Client: What is the target, and where does the binder sit?

Consultant: It is a proteasome assembly chaperone family protein from Thermoplasmata, possibly one domain of it. The site spans two helical stretches and the loops and strands beside them. Every structure and binding outcome here is a computed prediction, not a measurement.

Client: Here is the target sequence: MAVKTIRYADMGLENPVAIIGFPSVGLVSSIMANYMVGQLEMGAIAGLSSPTMPPYCLIHRGVAYPPVRFYGRKHTTKTGRDLIVCLSEYAPKPEDCYEVVQAILSYLNYAGCRDIVCLEGTARMSEDDVPVVCGVGPGSDKMIKKSKFALMEGGMVKGITGVMLYEAPTWGMGITSIMVPANPNLPDPGSAAQFVPAISSMIPGLRLSTKPLLGEAEEIRKKIQSDQEAAERQEEEVAGNLYG

And here is the starting minibinder: DDDDDDDRRRRRRRRRRDDDDQEEILKFIFTLAEPQIVQALQDLEEVLEKMKSGNPDESPDELKEEYKEAKKELEQAIKTFDYYSDRLKKRRR

Computed backbone of the complex, before any changes:
Amino acid sequence: MAVKTIRYADMGLENPVAIIGFPSVGLVSSIMANYMVGQLEMGAIAGLSSPTMPPYCLIHRGVAYPPVRFYGRKHTTKTGRDLIVCLSEYAPKPEDCYEVVQAILSYLNYAGCRDIVCLEGTARMSEDDVPVVCGVGPGSDKMIKKSKFALMEGGMVKGITGVMLYEAPTWGMGITSIMVPANPNLPDPGSAAQFVPAISSMIPGLRLSTKPLLGEAEEIRKKIQSDQEAAERQEEEVAGNLYG
Amino acid sequence: DDDDDDDRRRRRRRRRRDDDDQEEILKFIFTLAEPQIVQALQDLEEVLEKMKSGNPDESPDELKEEYKEAKKELEQAIKTFDYYSDRLKKRRR
Repeated sequence: MAVKTIRYADMGLENPVAIIGFPSVGLVSSIMANYMVGQLEMGAIAGLSSPTMPPYCLIHRGVAYPPVRFYGRKHTTKTGRDLIVCLSEYAPKPEDCYEVVQAILSYLNYAGCRDIVCLEGTARMSEDDVPVVCGVGPGSDKMIKKSKFALMEGGMVKGITGVMLYEAPTWGMGITSIMVPANPNLPDPGSAAQFVPAISSMIPGLRLSTKPLLGEAEEIRKKIQSDQEAAERQEEEVAGNLYG
Repeated sequence: DDDDDDDRRRRRRRRRRDDDDQEEILKFIFTLAEPQIVQALQDLEEVLEKMKSGNPDESPDELKEEYKEAKKELEQAIKTFDYYSDRLKKRRR
């Protein structure tokens, strides 16, 4: 019944920082995590197995991967850090979150990870909403400062991120959650781009461009505008028929 | 002239990389759309089972709201899937 780890490769990572990207508001966390894997050409190193996982796999270049998987990267600069990205298209049910978190933390402990950064989206309620950050455990205060995000003064963090925030310190790990306001109704690569400066400051030696994210954001913006214009024409036609 | 040609080649390479990276984002969002539909169908099925069983822990009004939200989630996931499926068909041609 327990969630288990499947190990694909040993890259000899030394004290890696882990990025966690599970589905979130606007899908910003999954979008960003996948973007990092591609931009940094990361290799798959592990995955999770569980009876409670959804019944699908991801195929990439003919190889099957589970819904929750880990990618690794050795740094290429003297001041850089090795990196793990945990990526998922699957949002665990509330009752499954604890077992999934323990499996993630168990694997990260095996890999020698002491620092975790969770990516999250919050529902945008106002144009004034800003990215926020919180954290706990060893080293999280430094990561919070490096993010340059506003401190989350209070509230509730749910799901995988919420459980991981209170469980990671029991493994001796520091954890920081960075959260961007995002569109709750559509994929939001534009809001995901806000993670880039924060991640680059928190994890030295990474080079991440925002241009592809902003390019896709522009295409989505065009779609939204087109739908609004069509809806306005529909309303005008209905109003005309009622009076005409 | 040689300097101008090198600049054009460098600009072309940067545009191709950015276009390739944007296409990978598009493909990934399309990959997300199918699991989102599956999740939305599972959420809807769970609400329908609660309605059939007469769950005493939730009122009829609470179940009706859950159904409304699950239905909205499914509609949005389908719309996302259709949009990105169409985008991918056009780019492959």

How do they meet?

Consultant: In the model, the binder's first helix lays I25 against target Y35, P212 and L213, with F28, I29 and L32 around target L27, S30 and I31. Its second helix reaches target E216 through Y84 and R87. Edits always refer to the binder, and each candidate is compared with the running best, initially this design.

Client: What do you predict for complex formation with L32H?

Consultant: It is predicted to be strongly disfavoured. Binder L32, in the first helix, packs against target L27, S30 and E89, whereas the histidine variant has no reliable placement. A rigid, polar ring probably suits that space poorly. The starting design stays.

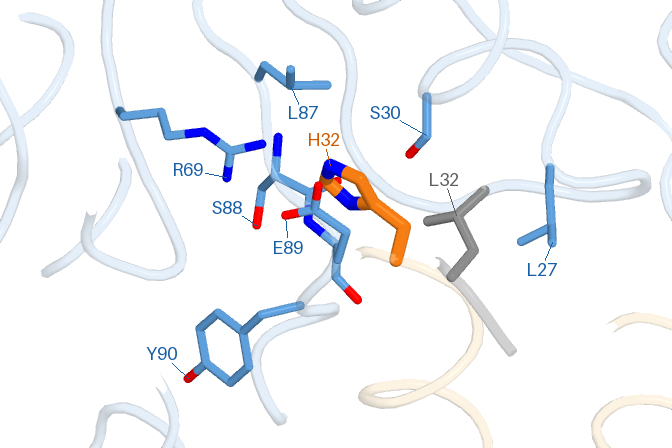
L32H overlaid on the earlier pose near target L27, S30 and E89, with the old side chain gray, the new one orange and target residues blue. The close-ups each come from a single predicted structure, whose polar contacts are dashed; the text follows the consensus of the predictions, so the two can differ.

Client: Will D21E/L32T let the binder engage the target more strongly?

Consultant: No, far less strongly, by prediction. Binder D21 hydrogen-bonds to target Q39 and touches P212, but the candidate has no dependable pose. Threonine is shorter and more polar than leucine and may underfill position 32, though the two edits cannot be separated. Neither is kept.

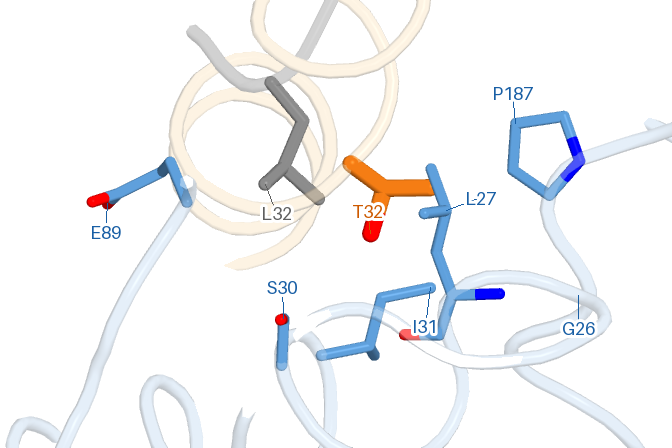
L32T overlaid on the earlier pose beside target L27, S30 and E89.

Client: Is D20R affinity-enhancing, affinity-reducing or neutral?

Consultant: Affinity-enhancing, in the prediction. Neither side chain at this first-helix position holds a steady contact with the target, so contacts do not explain the gain. Reversing a charge in an acidic stretch of the binder might ease internal repulsion. D20R enters the running best.

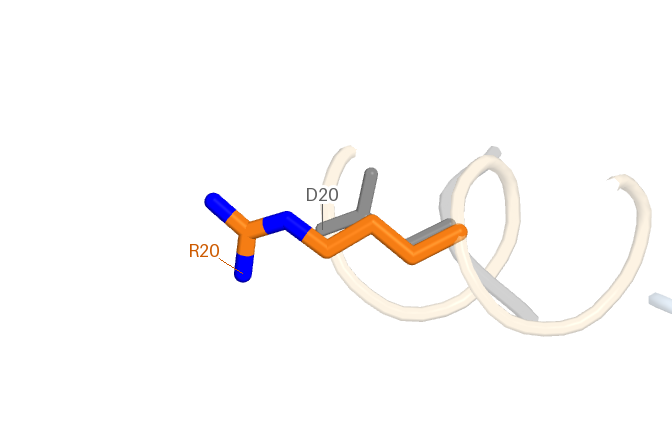
D20R, with no target residue close enough to be drawn.

Client: What happens to complex formation with L32V?

Consultant: It is expected to be strongly disfavoured. Leucine's fit against target L27, S30 and E89 gives way to an uncertain pose. Valine is also hydrophobic, so that property alone seems insufficient: it has less reach, and its branch next to the backbone suits a helix less well. L32 stays.

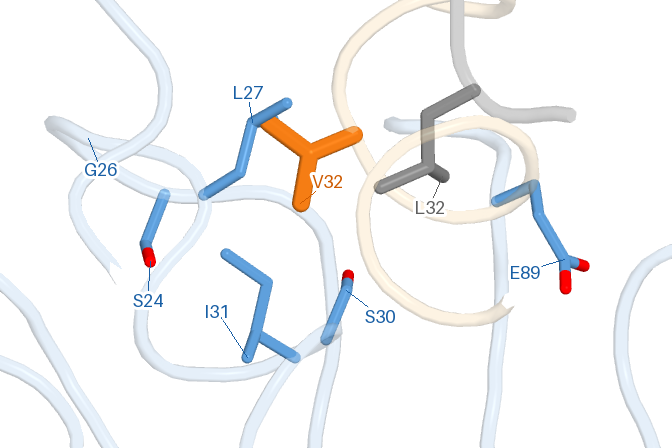
L32V overlaid on the earlier pose near target L27, S30 and E89.

Client: Does L26E/I29F give stronger engagement?

Consultant: No, the predicted engagement is much weaker, with no trustworthy pose. In the running best, binder L26 grazes target E216, and I29 rests on target I31, P187 and P189. Glutamate could repel E216, and phenylalanine could crowd the prolines. Either might be responsible, and both are dropped.

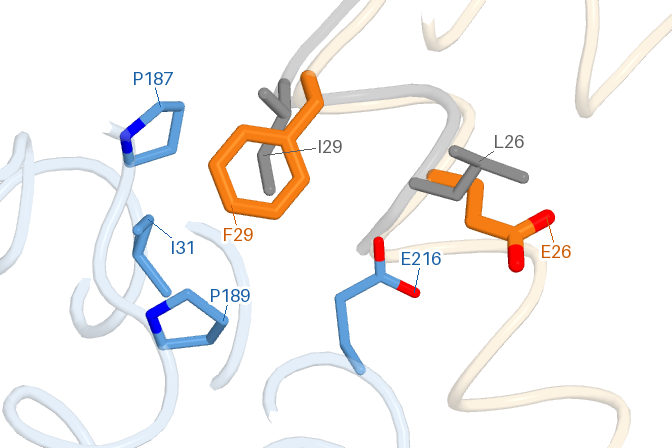
L26E/I29F with target I31, P187, P189 and E216.

Client: How would you classify I29L/R87T?

Consultant: As affinity-reducing, by prediction. Binder L29 keeps target I31 and P187 but loses P189. On the second helix, R87 has a salt bridge to target E216 and packs on E219, while threonine only brushes K223. Binder R91 picks up a bridge to E216 and Y83 and Y84 find new packing, but Y83 loses its hydrogen bond to the backbone of target E219. Losing arginine's reach and charge is a plausible cause, though I29L may contribute. The running best stands.

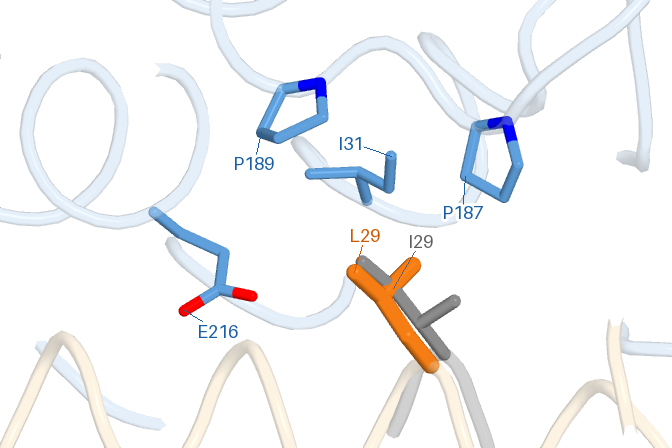
I29L with target I31, P187, P189 and E216.

Client: What is the outlook for complex formation with L32Q/Q76E?

Consultant: It is predicted to be heavily disfavoured, and the binder has no convincing placement. Binder Q76, on the second helix, only just meets target N185, while L32 is well packed. Glutamine has length but brings a polar tip toward target L27. Given the earlier candidates I suspect L32Q, without excluding Q76E. Neither is carried forward.

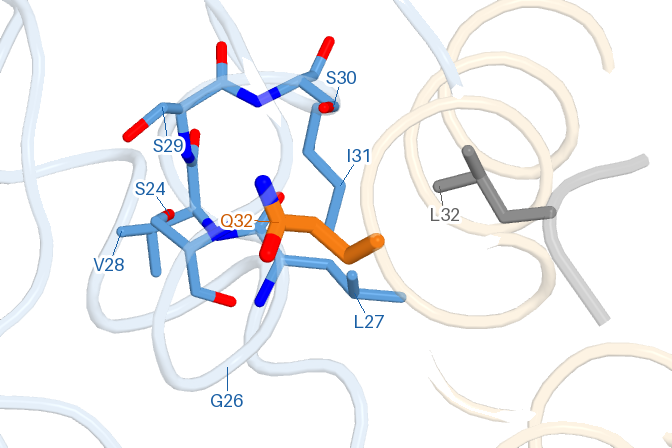
L32Q overlaid on the earlier pose near target L27, S30 and I31.

Client: Will F28H make the binder engage more strongly?

Consultant: No, much less strongly in the model. Binder F28 spreads its ring across target S30, I31, N34, L87 and E89, and with histidine the pose becomes unreliable. The smaller, more polar ring may give up packing that this design depends on. F28 remains.

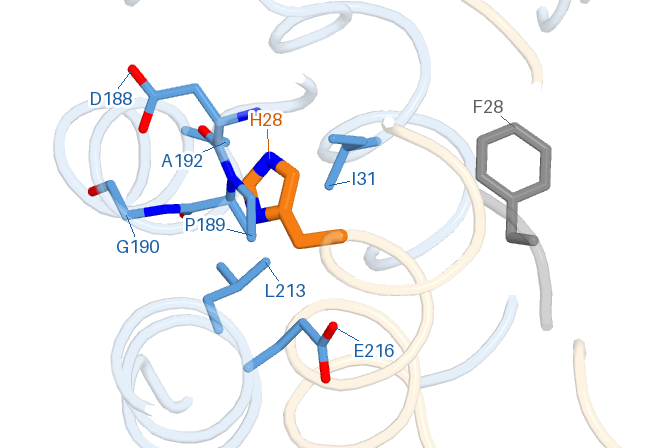
F28H overlaid on the earlier pose, with target I31, P189, L213 and E216 among the residues drawn.

Client: Where does D21L fall: enhancing, reducing or neutral?

Consultant: It is predicted to enhance affinity. Aspartate's hydrogen bond to target Q39 goes, but leucine packs against Q39, keeps P212 and adds Y35. Covering the tyrosine and proline with a nonpolar side chain seems worth more than that bond, even though binder D18 loses target K211 and I29 loses P189. D21L joins D20R in the running best.

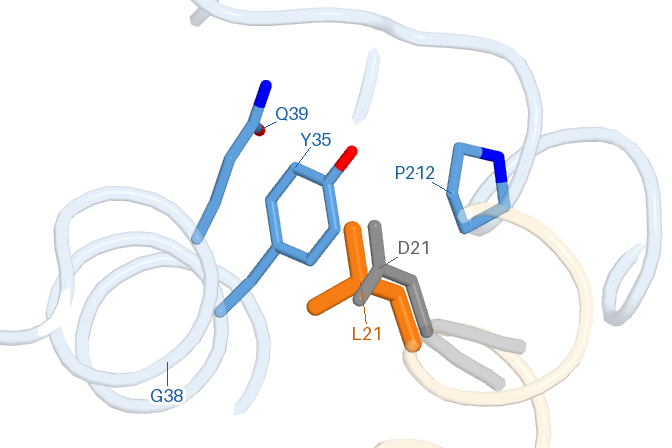
D21L with target Y35, G38, Q39 and P212.

Client: On that background, what does L32V do to complex formation?

Consultant: It is again predicted to be strongly disfavoured. Binder L32 sits against target L27 and E89, and valine leaves the pose undetermined. The gain at position 21 apparently cannot compensate, so leucine stays.

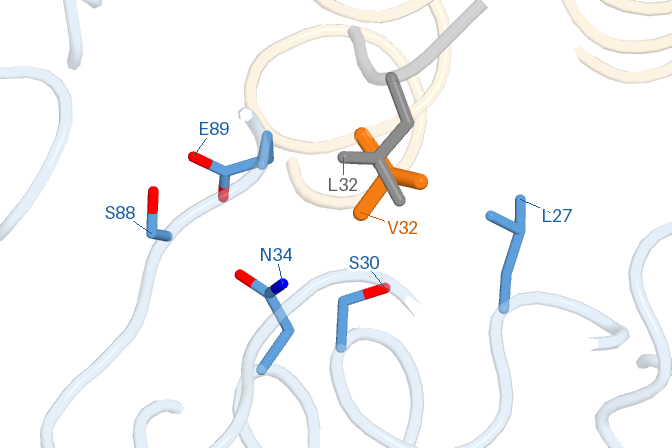
L32V with target L27, S30, N34, S88 and E89.

Client: Will F28Y/P35V strengthen engagement?

Consultant: Yes, it is predicted to. Binder Y28 loses target L87 but keeps S30, I31, N34 and E89, and gains a hydrogen bond to E89, which suits its hydroxyl. Binder V35 retains proline's contact with target Y56 and adds E89; it also restores a backbone NH that may steady the first helix. Elsewhere, binder I29, Q39 and Y84 gain packing on target P189, Y90 and E216 respectively. The credit cannot be divided, and both edits enter the running best.

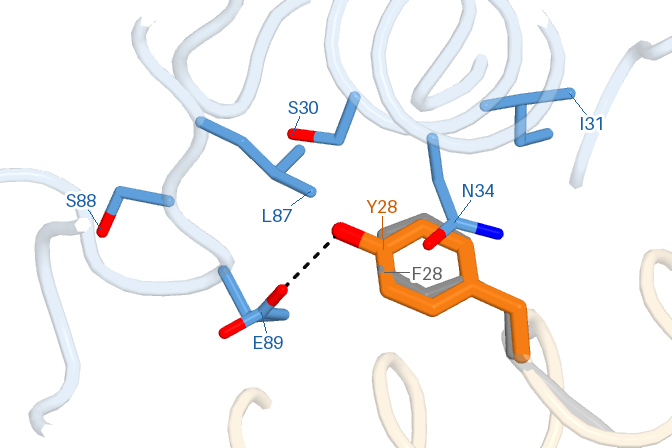
F28Y with target S30, I31, N34, L87 and E89.

Client: How do you classify L26I?

Consultant: Its predicted effect is neutral. Isoleucine packs on target E216, which leucine only skims, and binder Q22 gains a hydrogen bond to E216, while I29 loses target P189. This looks like an even exchange at the edge of the interface. The running best keeps L26.

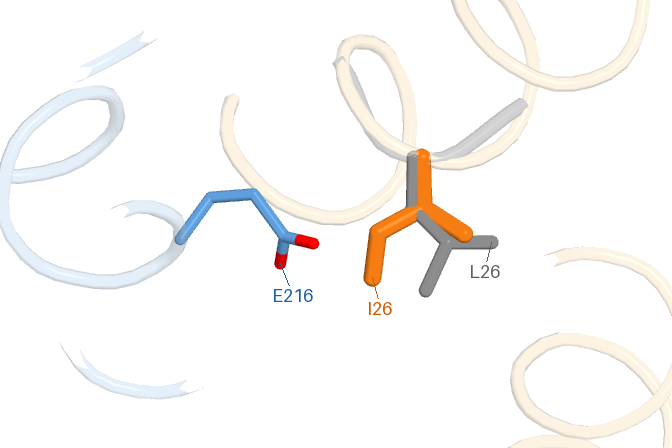
L26I beside target E216.

Client: What do you expect of complex formation with Y83L?

Consultant: It should be largely unaffected, by prediction. Both side chains pack from the second helix against target K223, presumably on its hydrocarbon stem, so the ring seems dispensable. Binder D86 gains a salt bridge to K223, R87 touches it too, and Y84 shifts its packing from target E216 to I220, with no clear benefit. Y83 stays.

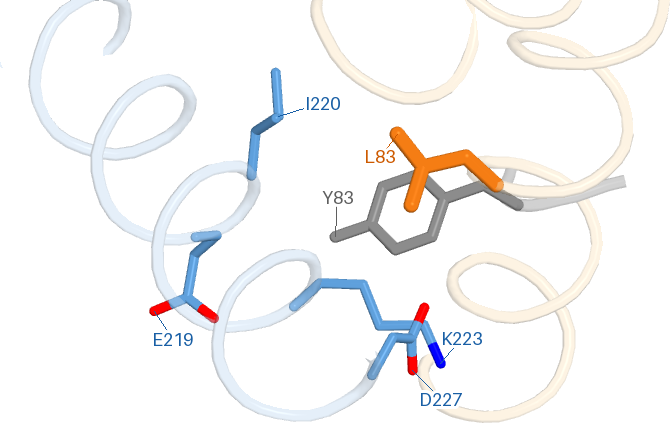
Y83L with target E219, I220, K223 and D227.

Client: Will L26I/V38L let the binder engage more strongly?

Consultant: Yes, more strongly in the prediction. Binder V38, further along the first helix, has no steady contact, whereas the longer leucine reaches the rings of target P55 and Y56. L26I repeats its earlier contact changes. Since it is neutral alone on the same background, V38L is the likely source of the gain. Both join the running best.

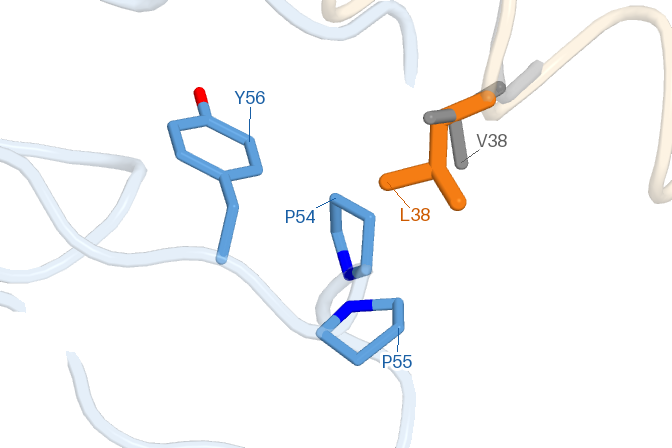
V38L with target P54, P55 and Y56.

Client: Is Y28R enhancing, reducing or neutral for affinity?

Consultant: Reducing, according to the model. Arginine forms a salt bridge with target E89 and a hydrogen bond to N34, but gives up tyrosine's packing on S30 and I31 and comes close to the positive target R69. Binder T31 gains target E89, while L38 loses P55. Lost packing and repulsion probably outweigh the new bonds. Y28 is retained.

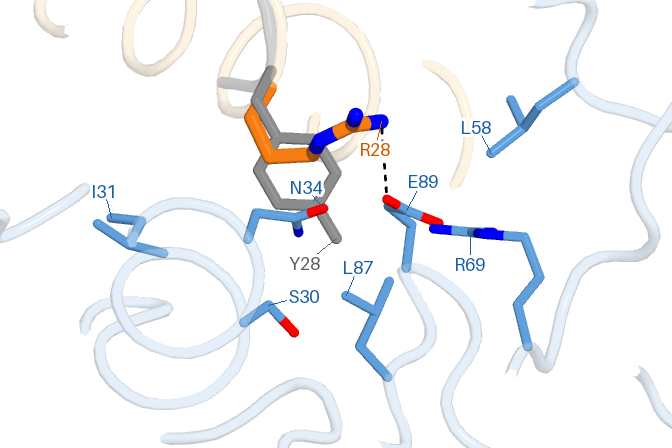
Y28R with target S30, I31, N34, R69 and E89.

Client: What do you predict for complex formation with Y28H/K72A?

Consultant: It is predicted to be about unchanged. Binder H28 loses target I31 but packs on S30, N34 and E89, with hydrogen bonds to S30 and E89. On the second helix, alanine gives up only lysine's faint touch on target N185. Binder T31 gains target L58 and E89, L38 loses P55, and Q76 moves its hydrogen bond to the backbone of target N185. The contrast with F28H suggests that the edits kept since then make histidine tolerable, though K72A could play a part. The running best is unchanged.

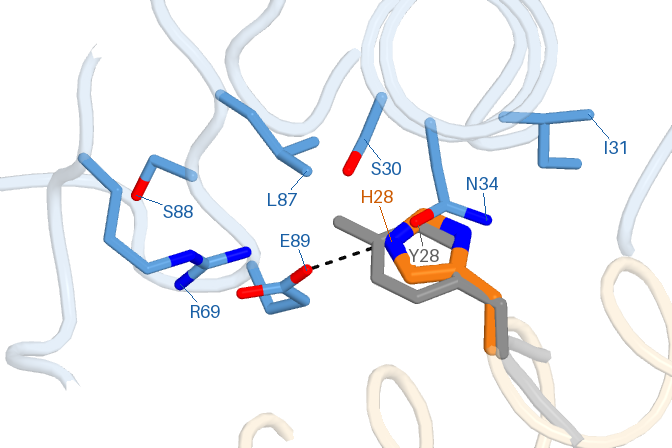
Y28H with target S30, I31, N34, R69 and E89.

Client: Which design is best overall?

Consultant: The one carrying D20R/D21L/L26I/F28Y/P35V/V38L. Its predicted binding is far better than the starting design's, and its modelled interface is confident. Its sequence is: DDDDDDDRRRRRRRRRRDDRLQEEIIKYIFTLAEVQILQALQDLEEVLEKMKSGNPDESPDELKEEYKEAKKELEQAIKTFDYYSDRLKKRRR

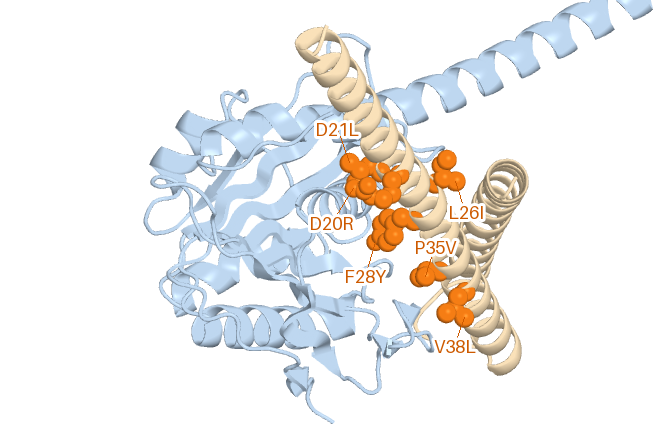
The whole final complex, with the target pale blue, the binder pale orange and side chains that differ from the start as orange spheres.

Client: So what does this target want from a binder?

Consultant: The predictions favour a helix with a long, mostly nonpolar face. Binder L21 and I25 cover target Y35 and P212, I29 meets I31 and P187, and L32 fits against L27, S30 and E89. Leucine at 32 looks essential among the residues tried, since every candidate replacing it loses a reliable pose.

At binder position 28 they favour an aromatic ring, with tyrosine offering both packing and a hydrogen bond to target E89; histidine's effect depends on context. Valine at 35, introduced together with that tyrosine, and leucine at 38 extend the face to target Y56. On the second helix, Y84 and R87 give target E216 polar partners that seem worth keeping. Arginine at 20 helps without a steady contact, while positions 26 and 83 tolerate the hydrophobic swaps tried.

The predictions argue against shorter or polar side chains at 32 and against arginine at 28, near target R69. Less certainly, because the edits come in pairs, they discourage an acid at 26, a bulky ring at 29 and the loss of arginine at 87.